Side-chain replacements in a minibinder against an NTF2 family protein

Target, a nuclear transport factor 2 (NTF2) family protein from Cyanophyceae: MVPKDMLEHTTVSIEGVDNATVIRYMDDMNANDFDALIELFAPDGAMHPPFQKPIVGKEAILQFLQEDCKNLKVVPESGVEEPAEEGFEQFRVKGKVYSPWLNAWVNVAWRFSLNLEGKISLVAIEVIASPKELLKFVS

Starting binder, 74 residues: SERAINSALKVLFSRNKDARKLLKKLVRLYKKGKLSEKIIEEEAEKFREKNPDDPEAEELASNIKYFMKKLMSQ

Here is the predicted structure of the unmutated complex.
Amino acid sequence: MVPKDMLEHTTVSIEGVDNATVIRYMDDMNANDFDALIELFAPDGAMHPPFQKPIVGKEAILQFLQEDCKNLKVVPESGVEEPAEEGFEQFRVKGKVYSPWLNAWVNVAWRFSLNLEGKISLVAIEVIASPKELLKFVS
Amino acid sequence: SERAINSALKVLFSRNKDARKLLKKLVRLYKKGKLSEKIIEEEAEKFREKNPDDPEAEELASNIKYFMKKLMSQ
């Protein structure tokens, strides 16, 4: 008999990206395990949420995650590795985010820059919305 | 236009619920054929007066006005 509350064991699959840090970022976000999520960042790593200034450093990022990302759901769908500056790896991932704030699914793109130790130097998030989708959000 | 879309998204993703409510109110008036530039300016001023302590209120009002004027000019 399979218990109905087996929700702790989620692992995302991203077509075109199998990088462990990127996958763990998504899994930890979905689990709201922000203590684990913050350990994926380099000491001076940054998060750039949409329409906000970059948030630099683990302490500031953890506070943002706890205040603004609770119950967020991320559904990465596909991605590619991108050319990167020397000493970094870069990935672009597209998918959807459920925002409890908007009570809506929003199309997004993540851009991850990882250092040679596999830690996040930067993750930038863009919202992708068509005019039709925008009008639905404001209705 | 992309600038107009981004202006509205900045308001929708803001923490200021009065700004989000204003945007939705103006869109509703537009859909009913009852929006004018005078109403946009008056409602933006009321929003600023209601939110004197929000350091982002001026930028939010500007984004709302820009989006609504672009929507009306289609």
């Amino acid at each position: 008999m399979v218990p109905k509350d087996m929700l702790e064991h989620t692992t995302v699959s991203i077509e075109g990206v199998d990088n462990a840090t990127v996958i763990r970022y998504m899994d930890d976000m979905n689990a709201n395990d922000f203590d684990a999520l913050i350990e994926l960042f380099a000491p001076d790593g940054a998060m750039h949420p949409p329409f906000q200034k970059p948030i630099v450093g683990k302490e500031a990022i953890l506070q943002f995650l706890q205040e603004d990302c609770k119950n967020l759901k991320v559904v990465p769908e596909s991605g590619v590795e991108e050319p990167a500056e020397e000493g970094f790896e870069q990935f672009r991932v597209k998918g959807k985010v459920y925002s409890p704030w908007l009570n809506a699914w929003v199309n997004v793109a993540w851009r991850f820059s990882l250092n040679l130790e596999g830690k996040i130097s930067l993750v930038a998030i863009e919202v992708i919305a068509s005019p039709k989708e925008l009008l639905k959000f404001v209705s | 236009s992309e600038r107009a879309i981004n202006s509205a998204l900045k308001v929708l993703f803001s923490r200021n619920k009065d700004a989000r409510k204003l945007l939705k109110k103006l869109v509703r008036l537009y859909k009913k054929g009852k929006l004018s530039e005078k109403i946009i300016e008056e409602e933006a001023e009321k929003f600023r007066e209601k939110n004197p302590d929000d350091p982002e209120a001026e930028e939010l009002a500007s984004n709302i006005k820009y989006f609504m004027k672009k929507l009306m000019s289609q």

The site is largely hydrophobic. Binder helix 1 lies against target Phe51, Leu102, Val106, Val127, Ala129 and the helix running from Pro131 to Val138. Helix 2 meets target Trp101, Val138 and Ser139, and helix 4 reaches target Leu134. Every structure and outcome here is computed, so effects on binding are informed guesses rather than measurements. Each trial is compared with the baseline, the best design so far.

Trial 1 is S14G+K31L. Binder Ser14, in a loop, grazes target Trp101, and Lys31 in helix 2 hydrogen-bonds to target Ser139. Does the pair improve binding, or is it a liability?

Prediction: Neither; it's neutral, and the baseline stays. Gly14 has no stable contact, and Leu31 only brushes Ser139, suggesting that the hydrogen bond is dispensable.

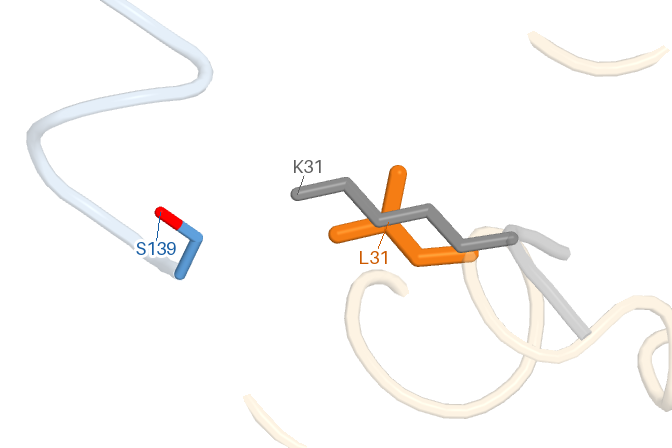
K31L beside target Ser139, with the old side chain gray, the new one orange and the target blue. In every panel, a dashed line is a polar contact in that particular model; the text counts only contacts that most of the models share.

Trial 2 is I5H+Y66E. Binder Ile5 in helix 1 rests against target Pro131 and Leu134, while Tyr66 in helix 4 has no lasting contact. Is this variant a tighter or a looser binder?

Prediction: Tighter, and both replacements enter the baseline. His5 keeps those contacts, adds target Ser130 and hydrogen-bonds to the backbone of target Ala129. Glu66 stays off the interface. Binder Arg15 gains a salt bridge to target Glu67, while binder Leu9 loses target Val127 and Ala129. The hydrogen bond plausibly helps, but neither replacement is tested alone.

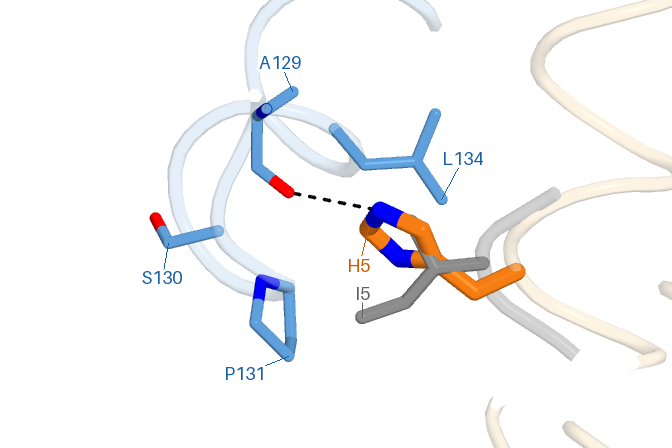
I5H with target Ala129, Ser130, Pro131 and Leu134.

Trial 3 is F67Y. Binder Phe67 in helix 4 leans on target Leu134. Would the replacement be worth keeping?

Prediction: Yes, binding improves, and Tyr67 is carried forward. It touches the same leucine, so the contacts don't explain the gain. Its hydroxyl may suit a partly exposed position.

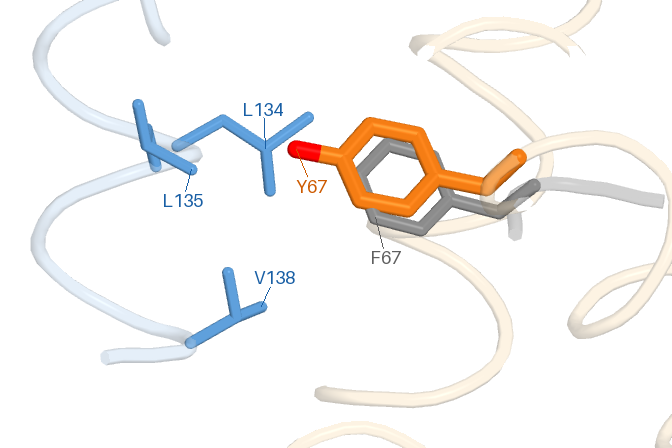
F67Y with target Leu134, Leu135 and Val138.

Trial 4 is K70E. Binder Lys70 in helix 4 has no persistent contact with the target. Is the variant better, worse or tied?

Prediction: Tied, so Lys70 stays. Glu70 makes no contact either, which probably explains why reversing the charge matters so little.

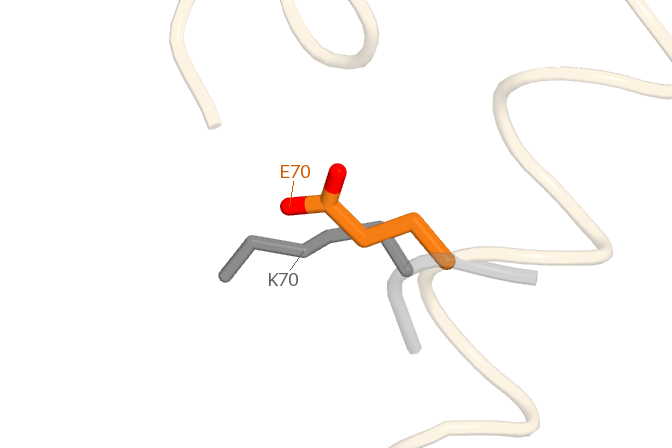
K70E, with no target residue close enough to draw.

Trial 5 is H5Y. Binder His5 hydrogen-bonds to the target's Ala129 backbone and touches its Ser130, Pro131 and Leu134. Does tyrosine help binding or hinder it?

Prediction: It hinders binding, so His5 stays. Tyr5 touches target Pro131 and Leu135 but forfeits the hydrogen bond. Binder Phe13 gains contact with target Pro50 and a backbone hydrogen bond to target Gln52, while binder Lys31 loses target Ser139. The longer side chain probably cannot place its polar group where histidine does.

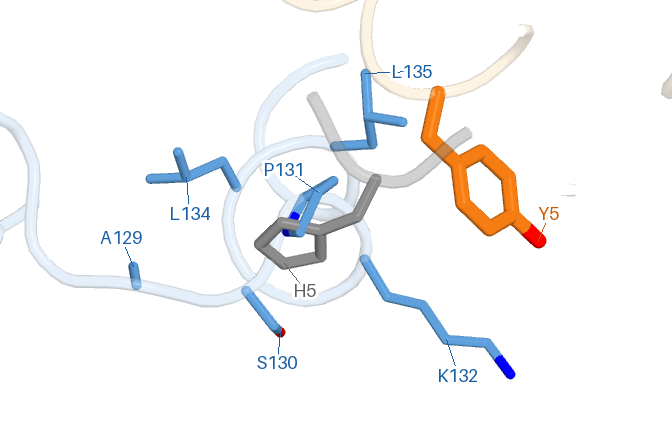
H5Y beside the target stretch from Ala129 to Leu135.

Trial 6 is L23I+Y67P. Binder Leu23 in helix 2 contacts target Val138, and binder Tyr67 contacts target Leu134. Is binding tighter or looser?

Prediction: Much looser, and both are discarded. Neither new residue holds a target contact. Binder His5 and Leu9 also lose target Leu134, and binder Lys31 loses its hydrogen bond. Proline may disrupt helix 4, and β-branched isoleucine may fit helix 2 poorly, but their shares cannot be separated.

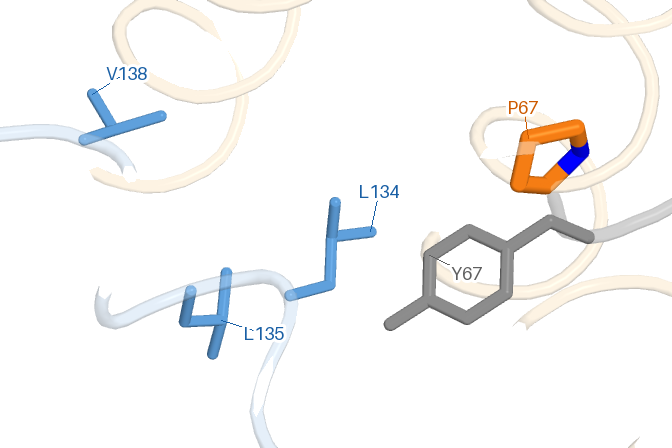
Y67P with target Leu134, Leu135 and Val138.

Trial 7 is L23A+K24P. Binder Leu23 and Lys24, both in helix 2, lie against target Val138. Is the pair worth adopting?

Prediction: No, binding declines sharply. The variant has no reliable placement on the target, so its contacts cannot be read. Alanine removes hydrophobic bulk and proline breaks a helix's backbone hydrogen bonding; either could be responsible.

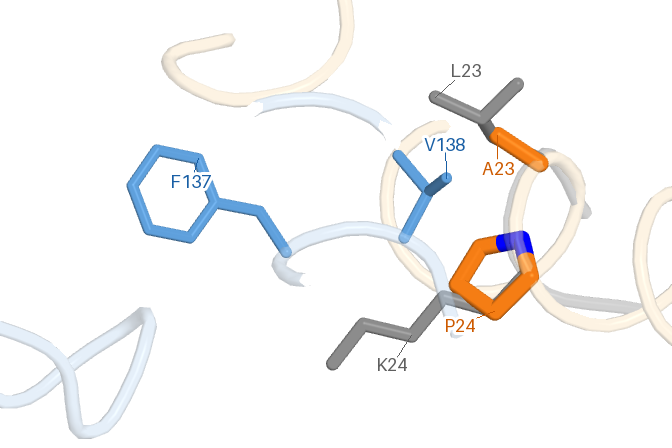
L23A+K24P laid onto the baseline's pose, with target Phe137 and Val138.

Trial 8 is N6R. Binder Asn6 in helix 1 makes no regular contact with the target. Which label fits: better, worse or tie?

Prediction: Tie, so Asn6 remains. Arg6 reaches target Phe51. Arginine can lie well against an aromatic ring, but the cost of ordering its flexible side chain may offset the benefit.

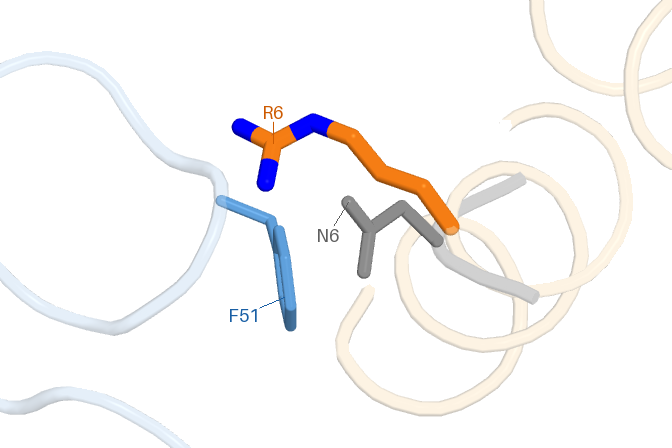
N6R with target Phe51.

Trial 9 is S14Y. Binder Ser14 just skims target Trp101 from its loop. Does tyrosine improve binding, or is it a liability?

Prediction: Neither, and the baseline is unchanged. Tyr14 finds no stable partner, though binder Lys31 picks up target Leu135. With glycine also tolerated in trial 1, this side chain seems to contribute little.

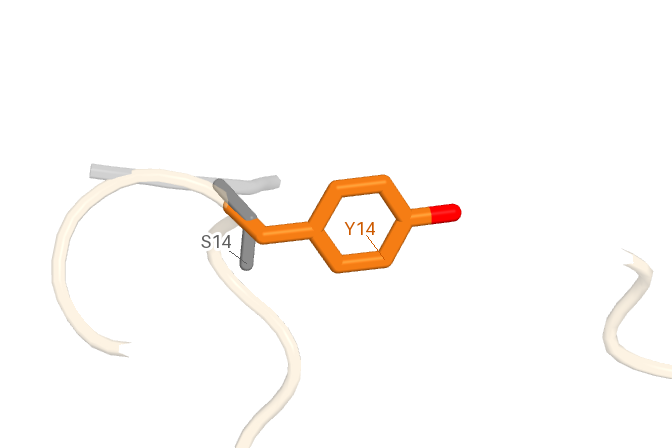
S14Y, with no target residue near enough to draw.

Trial 10 is L9V+F13M, both in helix 1. Binder Leu9 touches target Phe51, Val127 and Leu134, and binder Phe13 touches target Phe51, Leu102, Val106 and Val127. Does the variant bind more tightly or more loosely?

Prediction: Far more loosely, so it is dropped. No dependable binding pose emerges. Valine is shorter and methionine lacks the flat ring, so together they probably underfill the hydrophobic center of the site, though neither can be blamed individually.

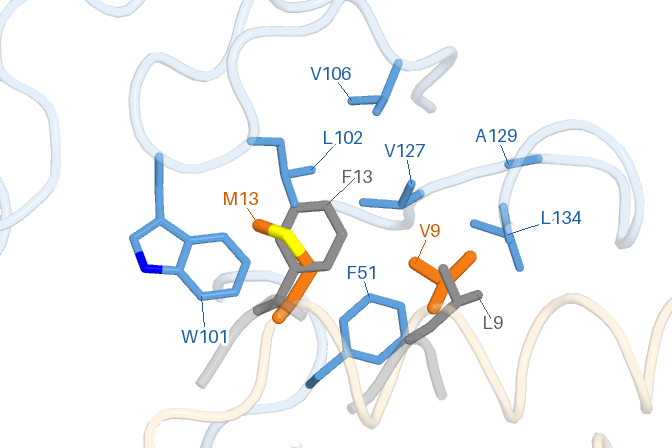
L9V+F13M with target Phe51, Leu102, Val106, Val127 and Leu134.

Trial 11 is K24Y. Binder Lys24 in helix 2 runs alongside target Val138. Would tyrosine be worth keeping?

Prediction: No, binding falls steeply. Tyr24 retains Val138 and hydrogen-bonds to the backbone of target Phe137, but the binder shifts. Its His5 and Ala8 now meet target Leu135, and its Leu9 meets target Pro131. His5 loses its hydrogen bond to target Ala129, along with target Ser130 and Leu134. Accommodating the ring apparently pulls helix 1 out of position.

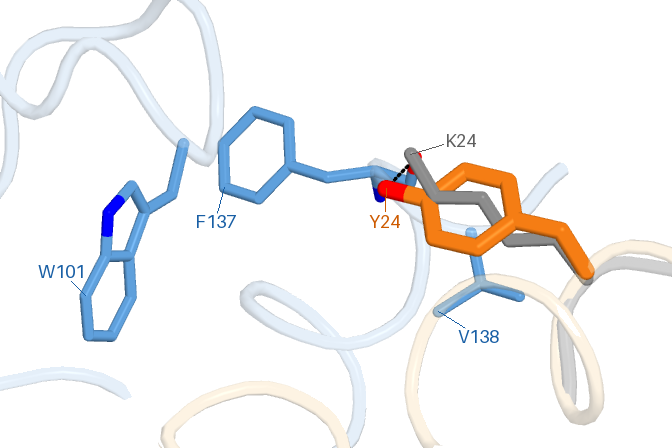
K24Y with target Trp101, Phe137 and Val138, the old binder laid onto the new pose.

Trial 12 is A8G. Binder Ala8 in helix 1 sits against target Leu134. Is the variant better, worse or tied?

Prediction: Better, and Gly8 joins the baseline. It hardly touches Leu134, but binder Leu71 in helix 4 now reaches target Leu135. Glycine usually destabilizes a helix, yet removing the methyl group may let the surfaces settle closer here.

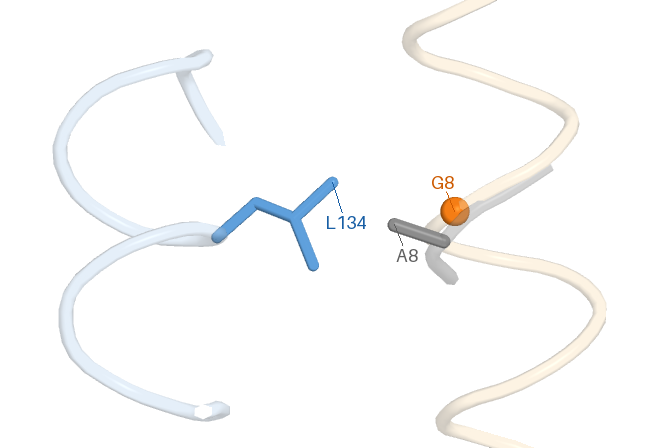
A8G with target Leu134.

Trial 13 is N6R+S73A. Neither binder Asn6 in helix 1 nor Ser73 in helix 4 holds a contact with the target. Does the pair help binding or hurt it?

Prediction: It helps, and both are carried forward. Arg6 again meets target Phe51, while Ala73 stays off the interface. N6R alone tied in trial 8, so alanine's preference for helices may contribute. However, the baseline has since acquired Gly8, leaving the credit uncertain.

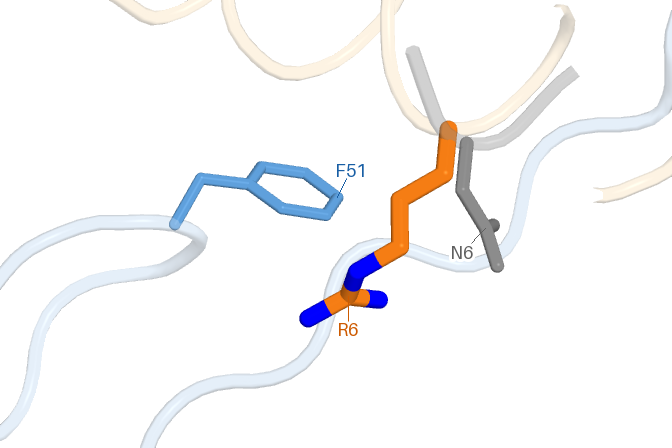
N6R with target Phe51.

Trial 14 is Y67F. Binder Tyr67 rests on target Leu134. Is the variant a tighter or a looser binder?

Prediction: Much looser, so Tyr67 stays. Phe67 still touches Leu134, and the contacts again offer no explanation. Trials 3 and 14 nevertheless agree in favoring the hydroxyl.

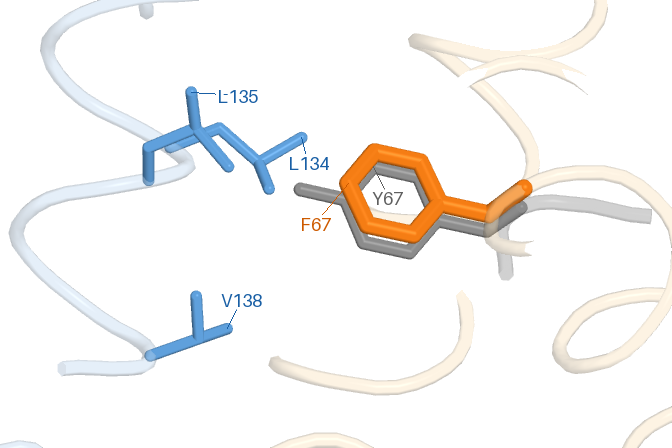
Y67F with target Leu134, Leu135 and Val138.

Trial 15 is G8A. Binder Gly8 has only glancing contact with target Leu134. Is alanine worth adopting?

Prediction: No, binding drops sharply. Ala8 presses on Leu134, but binder Leu12 loses that residue and binder Leu71 loses target Leu135. As in trial 12, the methyl group seems to act as a spacer that keeps larger side chains from their partners.

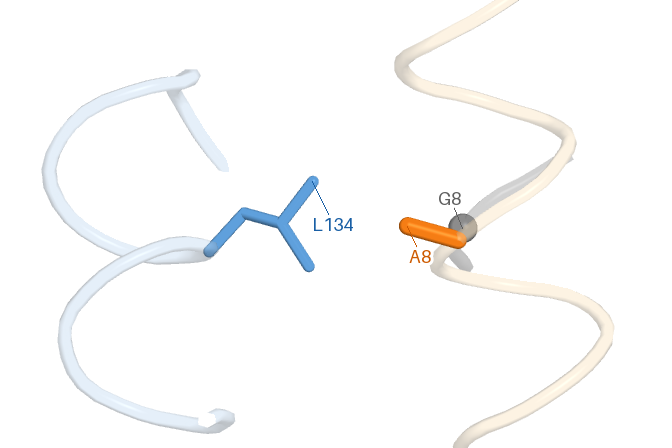
G8A with target Leu134.

Trial 16 is L9Q. Binder Leu9 in helix 1 contacts target Phe51 and Leu134. Is the outcome better, worse or a tie?

Prediction: Far worse, and Leu9 stays. The binder can no longer be placed with confidence. Burying a polar amide among hydrophobic side chains is probably costly.

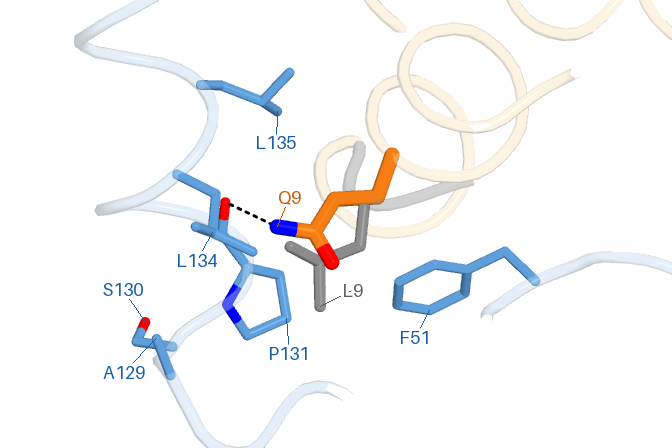
L9Q with target Phe51, Ala129, Pro131 and Leu134.

The best design comes from trial 13 and carries I5H+N6R+A8G+Y66E+F67Y+S73A. It is predicted to bind far better than the starting design, with a confidently modelled interface.

Final binder: SERAHRSGLKVLFSRNKDARKLLKKLVRLYKKGKLSEKIIEEEAEKFREKNPDDPEAEELASNIKEYMKKLMAQ

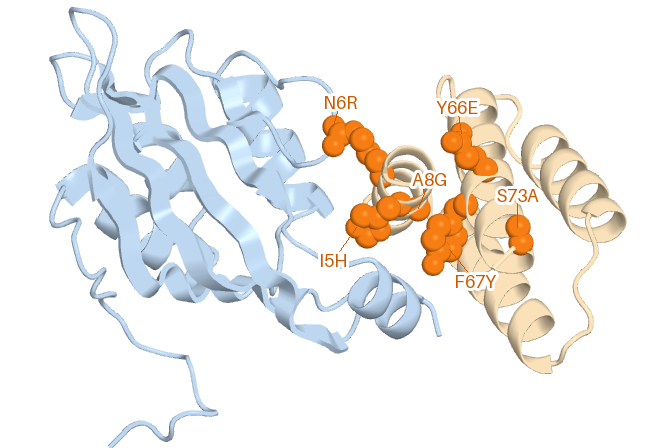
The whole final complex, with the target pale blue, the binder pale orange and the side chains that differ from the start as orange spheres.

For this target, the predictions favor a hydrophobic face on helix 1, with binder Leu9, Leu12 and Phe13 covering target Phe51, Leu102, Val106, Val127, Leu134 and Phe137. They favor histidine at binder position 5, within hydrogen-bonding reach of the target's Ala129 backbone, glycine at 8 to leave room for target Leu134, and tyrosine at 67 against that same leucine. Binder Leu23, Lys24 and Val27 surround target Val138, Leu71 meets target Leu135, and Arg15 pairs with target Glu67 and Asp68, though not all of these are tested.

Binder positions 14, 31 and 70 appear tolerant. The predictions argue against a polar residue at 9, shrinking 9 and 13 together, tyrosine at 5 or 24, and probably proline within the contacting helices. A new contact is expected to help only if the rest of the interface stays seated.